A leucine at the very end of the target chain marked this site, with several binder side chains gathered around it. The target was a DUF1579 domain-containing protein from an Actinomycetes bacterium, possibly a single domain of it, and the binder was an 88-residue minibinder. All structures and binding outcomes here came from computation, not measurement.

Target sequence: MSALYAEPFTAELDPARQFDFWLGDWDCSWSDGNGTEGSATNTVYLDLDGQVIVESFDARPASDYQGMSFSMYDQALARWRQTWVDSTGRYLDFAGGYANGVMDLRHLGELDGAPAEFRALWHSIEHDRLDWAWQRSLDGGETWATLWAMQYIRVL

Starting binder: MYKLEYKGEEKLKDKTKYFFHLENDDGNLYIAIVTKNKKGRLTAEIFKVKSFDDPDMIPLYGREEYDILKEIKKEKRFKEELEKIKKE

Backbone model:
Amino acid sequence: MSALYAEPFTAELDPARQFDFWLGDWDCSWSDGNGTEGSATNTVYLDLDGQVIVESFDARPASDYQGMSFSMYDQALARWRQTWVDSTGRYLDFAGGYANGVMDLRHLGELDGAPAEFRALWHSIEHDRLDWAWQRSLDGGETWATLWAMQYIRVL
Amino acid sequence: MYKLEYKGEEKLKDKTKYFFHLENDDGNLYIAIVTKNKKGRLTAEIFKVKSFDDPDMIPLYGREEYDILKEIKKEKRFKEELEKIKKE
Repeated sequence: MSALYAEPFTAELDPARQFDFWLGDWDCSWSDGNGTEGSATNTVYLDLDGQVIVESFDARPASDYQGMSFSMYDQALARWRQTWVDSTGRYLDFAGGYANGVMDLRHLGELDGAPAEFRALWHSIEHDRLDWAWQRSLDGGETWATLWAMQYIRVL
Repeated sequence: MYKLEYKGEEKLKDKTKYFFHLENDDGNLYIAIVTKNKKGRLTAEIFKVKSFDDPDMIPLYGREEYDILKEIKKEKRFKEELEKIKKE
């Protein structure tokens, strides 16, 4: 029976619980476009009386890179919001939502001075693994190029 | 706080499952199943039960499961059993 899992949403279909699948500790891995393997840990936990999901991403020592995010469900706007900060000095704001088993958070930015849309996708979600992708669109979301993709494997 | 008792293992072809009975301070009962795959990776699932003999095991998801795992990982008895499981 261990292969049967409830929906990621719990009883009452509370939108604020839509990111609960992400809670816990993860080993993350990816292959870059040059055939090099990358790895990181991601620690995802609740803080501020359960109102904020905190992420601490650490790709060291293989890469000299760390980042943190804070995510919350904005009840007034009926949307998820996230702020990402990292060791390279970036500060990014995201907004989006969960539908059809996918968490889709978007950031409006620029590429070479022109508007560009970016998104982080959590998809193919299972109890102990999920896929994540960082993508960019230059045509208003009609097509997306994947810039970074990783696999999450849950750690006990 | 949880009362925790290791109840045994089930060996399968490519993994082994280890069963724990849990009771919290409010008298709620749970079964935790730790699975070790052939590469040695450990995962865990938590089920709510009305009694330990009840065939109706309700899988927990999200923060309810996360909270229970977080608390039992602090327990000495659980840590001791995990070390045994890691050593095979």

The binder's fourth strand lay against target D128 and the terminal L156, while its first helix met target D20, L23, D25 and H127. Each candidate was made from the current lead, initially the starting binder, and compared with it. Mutations always refer to the binder.

## Candidate 1: K17R and L42R

Binder K17, in the second strand, had no steady target contact, while L42, in the fourth, packed against target L156. The candidate ranked lower and was dropped. The new arginines kept those roles, and binder Y61 lost target P8. A charge may suit a leucine neighbour poorly, but the mutations were not separated.

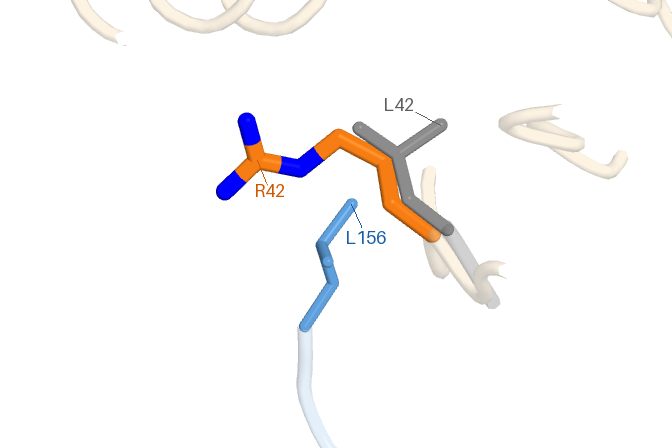
L42R beside target L156, with the old side chain gray, the new one orange and the target blue. The close-ups each come from a single predicted structure, whose polar contacts are dashed; the description keeps to bonds found in a majority of the models.

## Candidate 2: L82Q

Binder L82, in the second helix, only grazed target L156. Glutamine was predicted to impair binding severely, and no reliable pose emerged. So faint a contact hardly explained this; the leucine may have supported the binder's own hydrophobic packing.

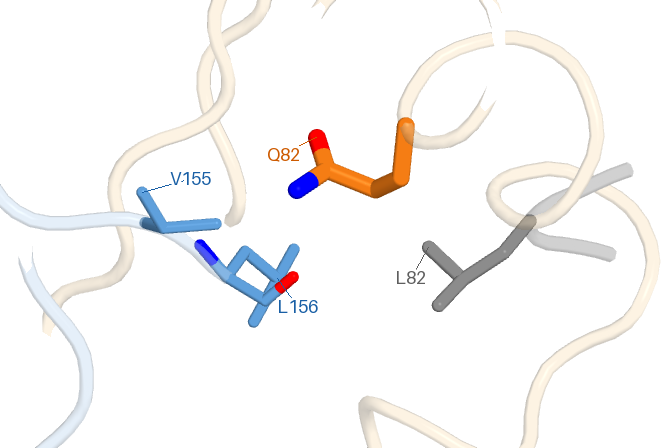
L82Q, superimposed on the earlier design's pose, with target V155 and L156.

## Candidate 3: E45R

Binder E45, in the fourth strand, brushed target H127. The mutation was predicted to boost binding and gave a new lead. R45 packed against H127 and hydrogen-bonded to it, although binder Y61 lost target P8. Arginine's reach probably helped, and its charge may have suited a loop carrying target E126 and D128.

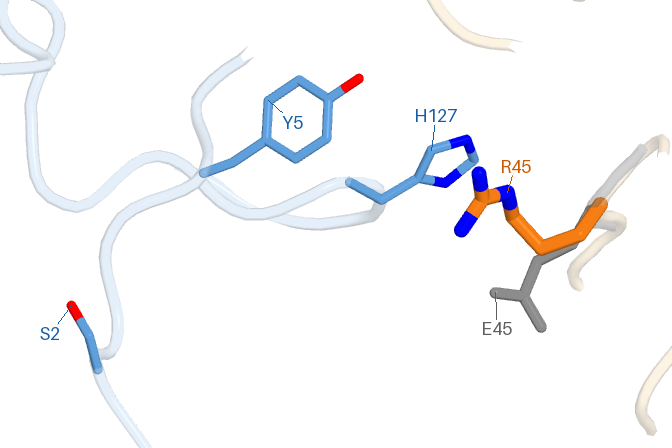
E45R with target S2, Y5 and H127.

## Candidate 4: T43Q and Y66W

Binder T43, in the fourth strand, rested on target D128, and Y66, in the first helix, on target L23, G24 and Y45. The pair outperformed the current lead in silico, and both were kept.

Q43 added a hydrogen bond to the target R154 backbone, which binder R41 gave up, and W66 traded G24 for target L46. Binder R41 gained target V155, L42 formed a backbone hydrogen bond with target L156, and K73 regained a salt bridge with target D25. Either a better-seated strand or broader hydrophobic packing could have been responsible.

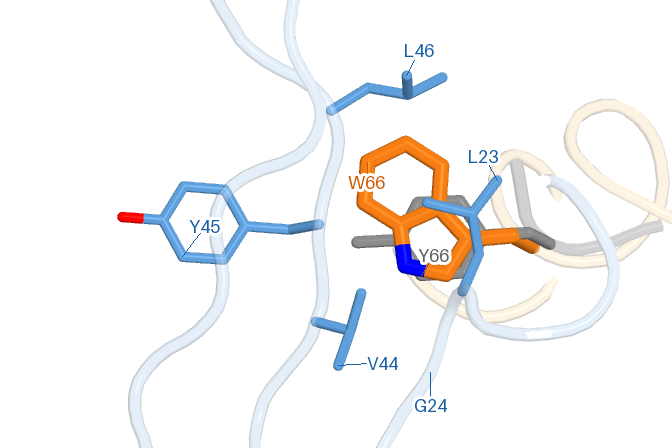
Y66W with target L23, G24, V44, Y45 and L46.

## Candidate 5: E65D

Binder E65, in the first helix, packed against target H127 and hydrogen-bonded to it. The aspartate version was expected to be a weaker binder. D65 kept the hydrogen bond but not the packing, suggesting that length mattered even with the charge preserved.

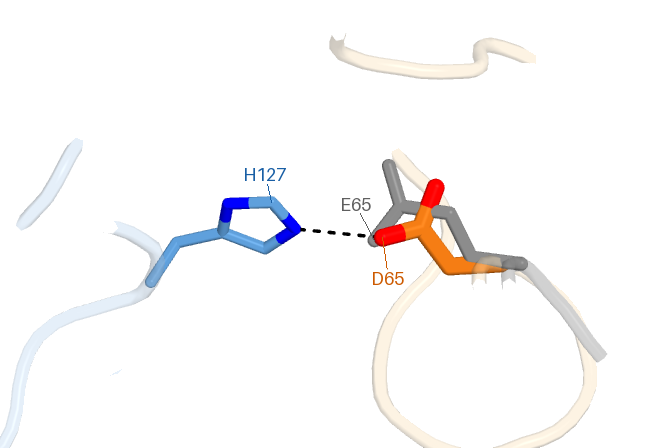
E65D beside target H127.

## Candidate 6: Q43T and R45E

These reversions removed binder Q43, which touched target D128 and the R154 backbone, and R45, which held target H127. The candidate ranked far lower. T43 kept only D128, E45 scarcely reached H127, and binder R41 lost target V155. The strand's hydrogen bonds appeared valuable, even with binder W66 in place.

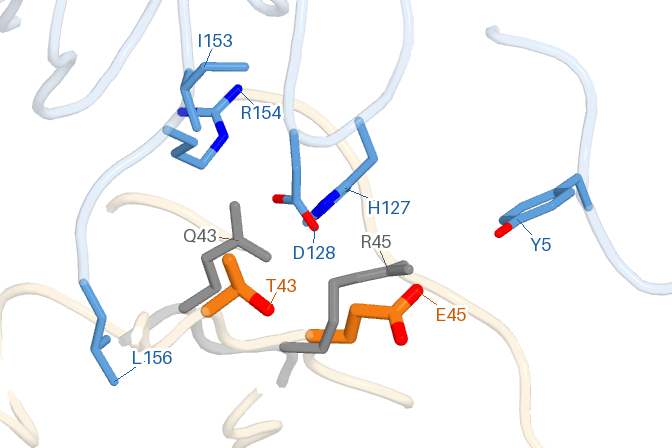
Q43T and R45E with target H127, D128, R154 and nearby residues.

## Candidate 7: G62K and R63E

Binder G62, in a loop, lightly touched target D20 and L23. R63, in the first helix, formed a salt bridge with D20, packed on target R17 and L46, and hydrogen-bonded to the target A16 and G50 backbones. Together the mutations were predicted to diminish binding sharply. No dependable pose was found. Glutamate may have repelled D20, or lysine may have crowded the loop.

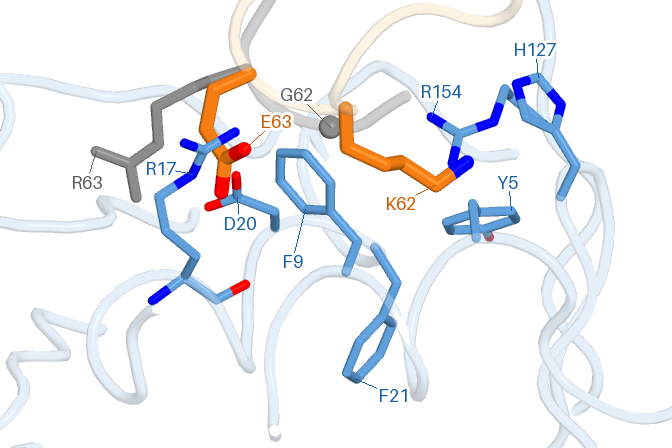
G62K and R63E, superimposed on the earlier design's pose, with target R17, D20, F21 and nearby residues.

## Candidate 8: L42I

Binder L42 met target L156 through packing and a backbone hydrogen bond. Predicted binding was essentially unchanged, and leucine stayed. I42 preserved both interactions, so a similar hydrophobic side chain seemed sufficient.

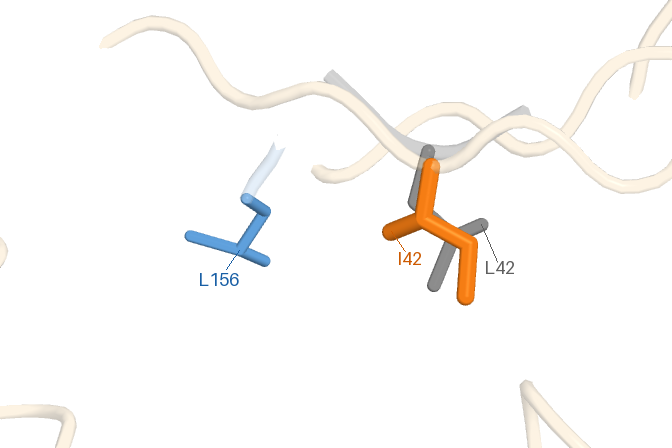
L42I beside target L156.

## Candidate 9: R45S and W66T

Binder R45 engaged target H127, and W66 covered target L23, Y45 and L46. This candidate underperformed badly in silico, and its placement on the target was uncertain. The small replacements probably could not reach either patch, though their separate costs were unknown.

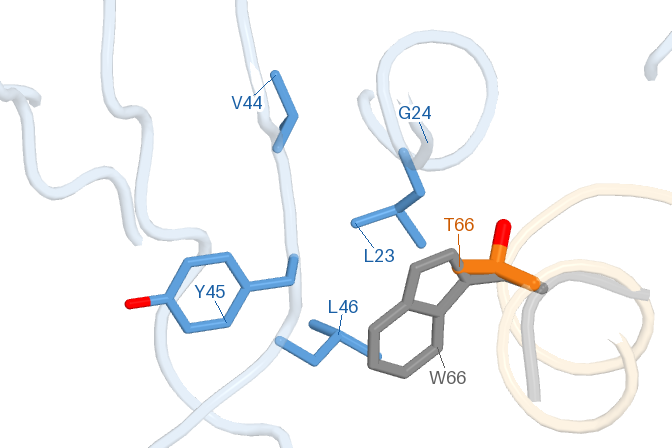
W66T with target L23, G24, V44, Y45 and L46.

## Candidate 10: A44G and R63E

Binder A44, in the fourth strand, packed against target L156, while R63 paired with target D20. A much weaker binder was expected from this combination. G44 only skimmed target L156 and H127. E63 kept target L46 and a backbone hydrogen bond with D20, but set its negative charge beside that aspartate. Repulsion was a plausible cause, as was glycine loosening the strand.

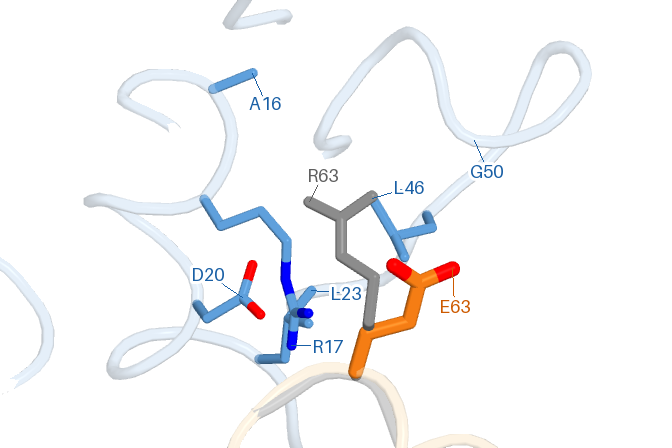
R63E with target A16, R17, D20, L23, L46 and G50.

## Candidate 11: Q43H and K73V

Binder Q43 bonded to the target R154 backbone, and K73, in the first helix, paired with target D25 and packed on L156. The mutations were predicted to impair binding. H43 retained only target D128, and V73 had no lasting contact. Binder R41 lost target V155, and L42 its backbone bond to L156. Losses at either mutated position could have mattered.

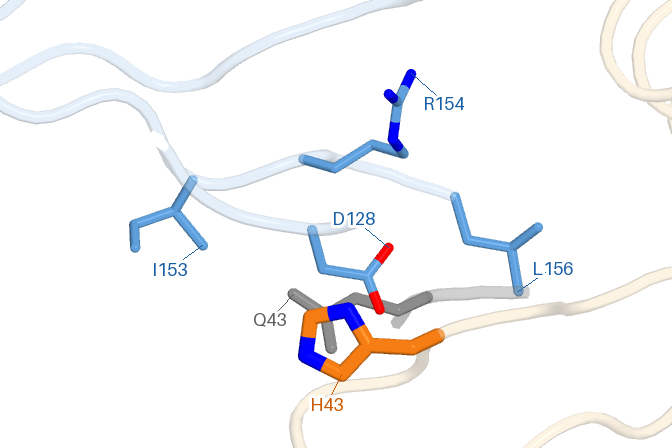
Q43H with target D128, I153, R154 and L156.

## Candidate 12: Q43R and R63Q

Binder Q43 touched target D128 and R154, and R63 bridged to target D20. The candidate ranked far below the current lead. R43 gained a salt bridge with D128 but lost the R154 bond, while binder R41 and L42 suffered the same losses as in candidate 11. Q63 still hydrogen-bonded to D20, without the salt bridge or the bonds to target A16 and G50. The new ion pair apparently could not repay these losses.

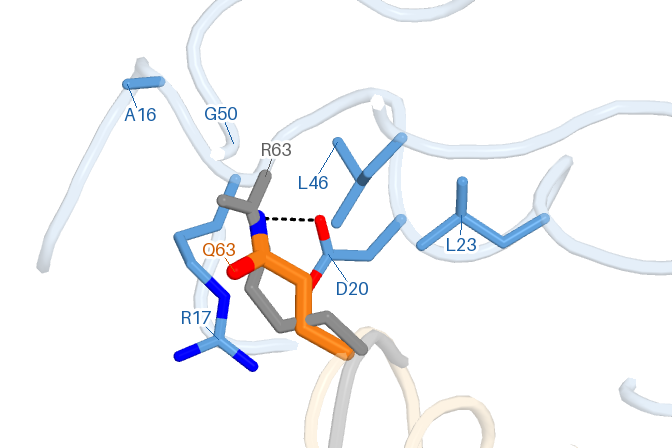
R63Q with target A16, R17, D20, L23, L46 and G50.

## Candidate 13: M57P and Y61W

Both binder residues lay in a loop, where M57 made no steady target contact and Y61 touched only target Y5. The pair was predicted to improve binding and became the current lead.

P57 stayed off the target, but W61 nestled among target P8, F9, F21, I125, E126 and H127. Binder R63 lost its backbone hydrogen bond with target D20. The broad indole ring probably suited this largely hydrophobic pocket, although proline may also have helped by stiffening the loop.

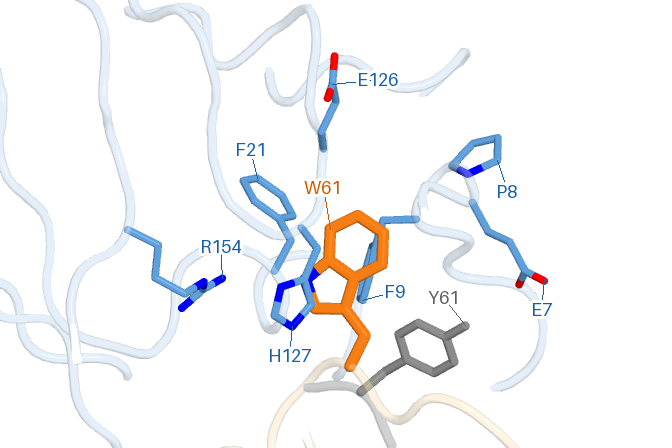
Y61W with target P8, F9, F21, E126, H127 and nearby residues.

## Candidate 14: K15G

Binder K15, in the second strand, had no persistent target contact. The candidate ranked about level and was not adopted. G15 likewise made none. Binder R41 slipped off target I153 and Q43 off target D128, suggesting that those packing contacts were dispensable.

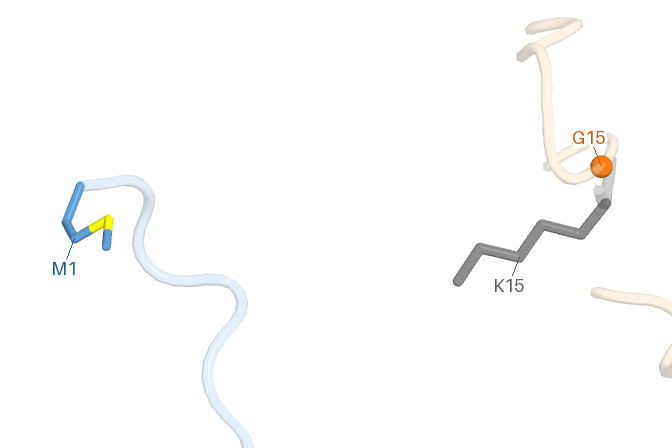
K15G with target M1.

## Candidate 15: Q43T and W66Y

Binder Q43 held the target R154 backbone, and W66 lay on target L23, Y45 and L46. Restoring the starting residues was predicted to diminish binding. Y66 kept these partners and added target G24, and binder R63 regained its backbone bond with target D20. However, T43 lost the R154 bond and binder R41 lost target V155. The contacts pointed toward position 43 without isolating it.

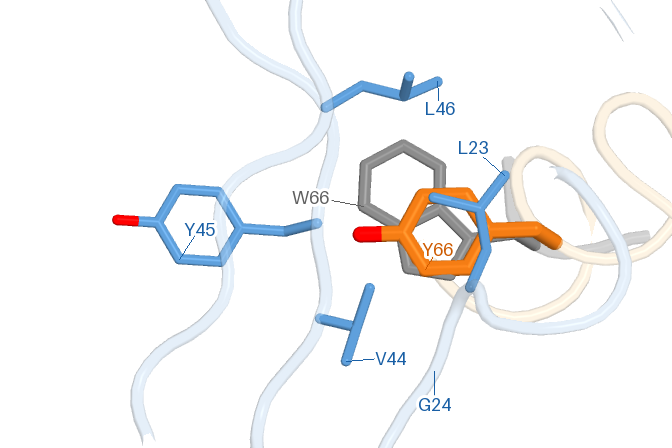
W66Y with target L23, G24, V44, Y45 and L46.

## Candidate 16: A44L and W66G

Binder A44 touched target L156, and W66 covered the patch around target L23. The result was expected to be a far weaker binder. L44 still packed on L156 and binder L69 joined it, but G66 lost steady contact. Binder W61 lost target I125, K73 lost its salt bridge, and R63 switched its bond from target G50 to A16. Glycine probably uncovered the patch and weakened the helix, though crowding by leucine could not be excluded.

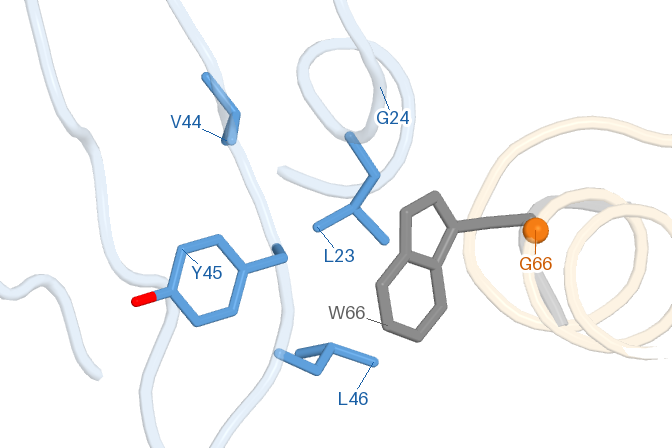
W66G with target L23, G24, V44, Y45 and L46.

## Candidate 17: E65N

Binder E65 both packed on and hydrogen-bonded to target H127. Asparagine ranked much lower. N65 made no stable contact, binder R41 and Q43 lost some packing, and R63 lost its bond to target G50 while gaining L23. Taken with the milder effect of aspartate, this suggested that both length and negative charge mattered.

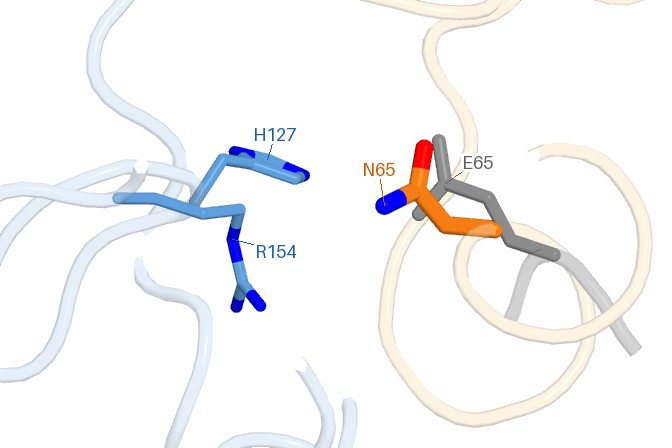
E65N with target H127 and R154.

## Candidate 18: W61T

Binder W61 occupied the pocket around target F9 and F21. Threonine underperformed in silico. T61 merely grazed target P8, leaving the pocket unfilled. Because binder P57 remained, this supported a contribution from the large ring itself.

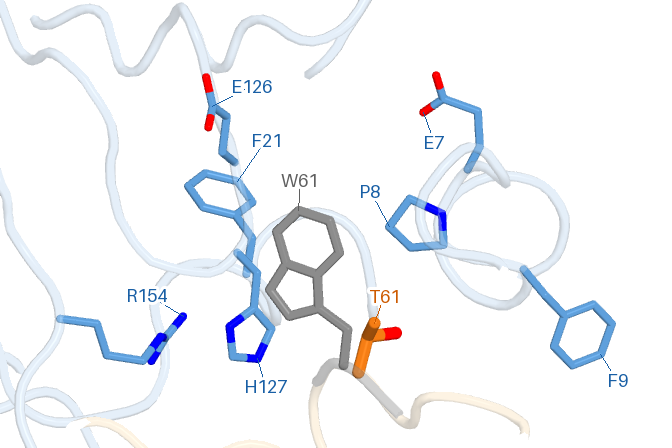
W61T with target P8, F9, F21, E126, H127 and nearby residues.

## What the predictions favored

Candidate 13 was the best overall, carrying T43Q, E45R, M57P, Y61W and Y66W. It ranked far above the starting binder, with a confidently predicted interface.

Final binder: MYKLEYKGEEKLKDKTKYFFHLENDDGNLYIAIVTKNKKGRLQARIFKVKSFDDPDPIPLWGREEWDILKEIKKEKRFKEELEKIKKE

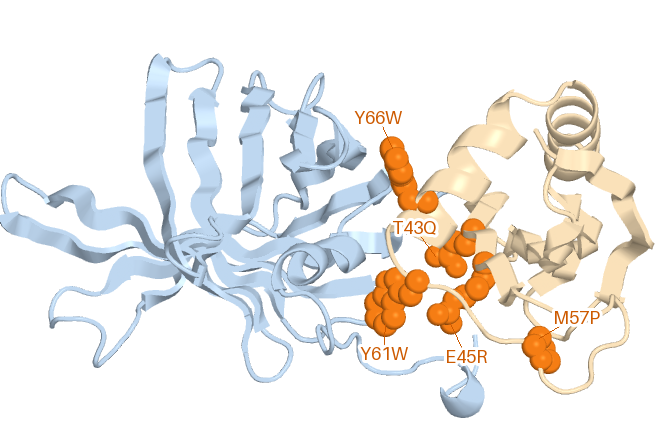
The final complex, with the target pale blue, the binder pale orange and side chains that differ from the start as orange spheres.

The predictions favored large aromatics on two target surfaces: binder W61 in the pocket around P8, F9 and F21, and W66 over L23, Y45 and L46. Target H127 was best served by long, charged side chains, binder R45 and E65. The leading designs also paired binder R63 with target D20 and K73 with target D25, and used Q43 to reach the target R154 backbone, although these three were only changed alongside other residues. Around target L156, the predictions favored leucine or isoleucine at binder position 42 and leucine at 82, with alanine retained at 44.

They argued against shortening or neutralizing binder E65, making position 82 polar, and placing small residues at 61. On the evidence of paired mutations, they also disfavored small residues at 66, an acidic or neutral replacement for R63, and replacements for Q43 that gave up its bond to the target backbone.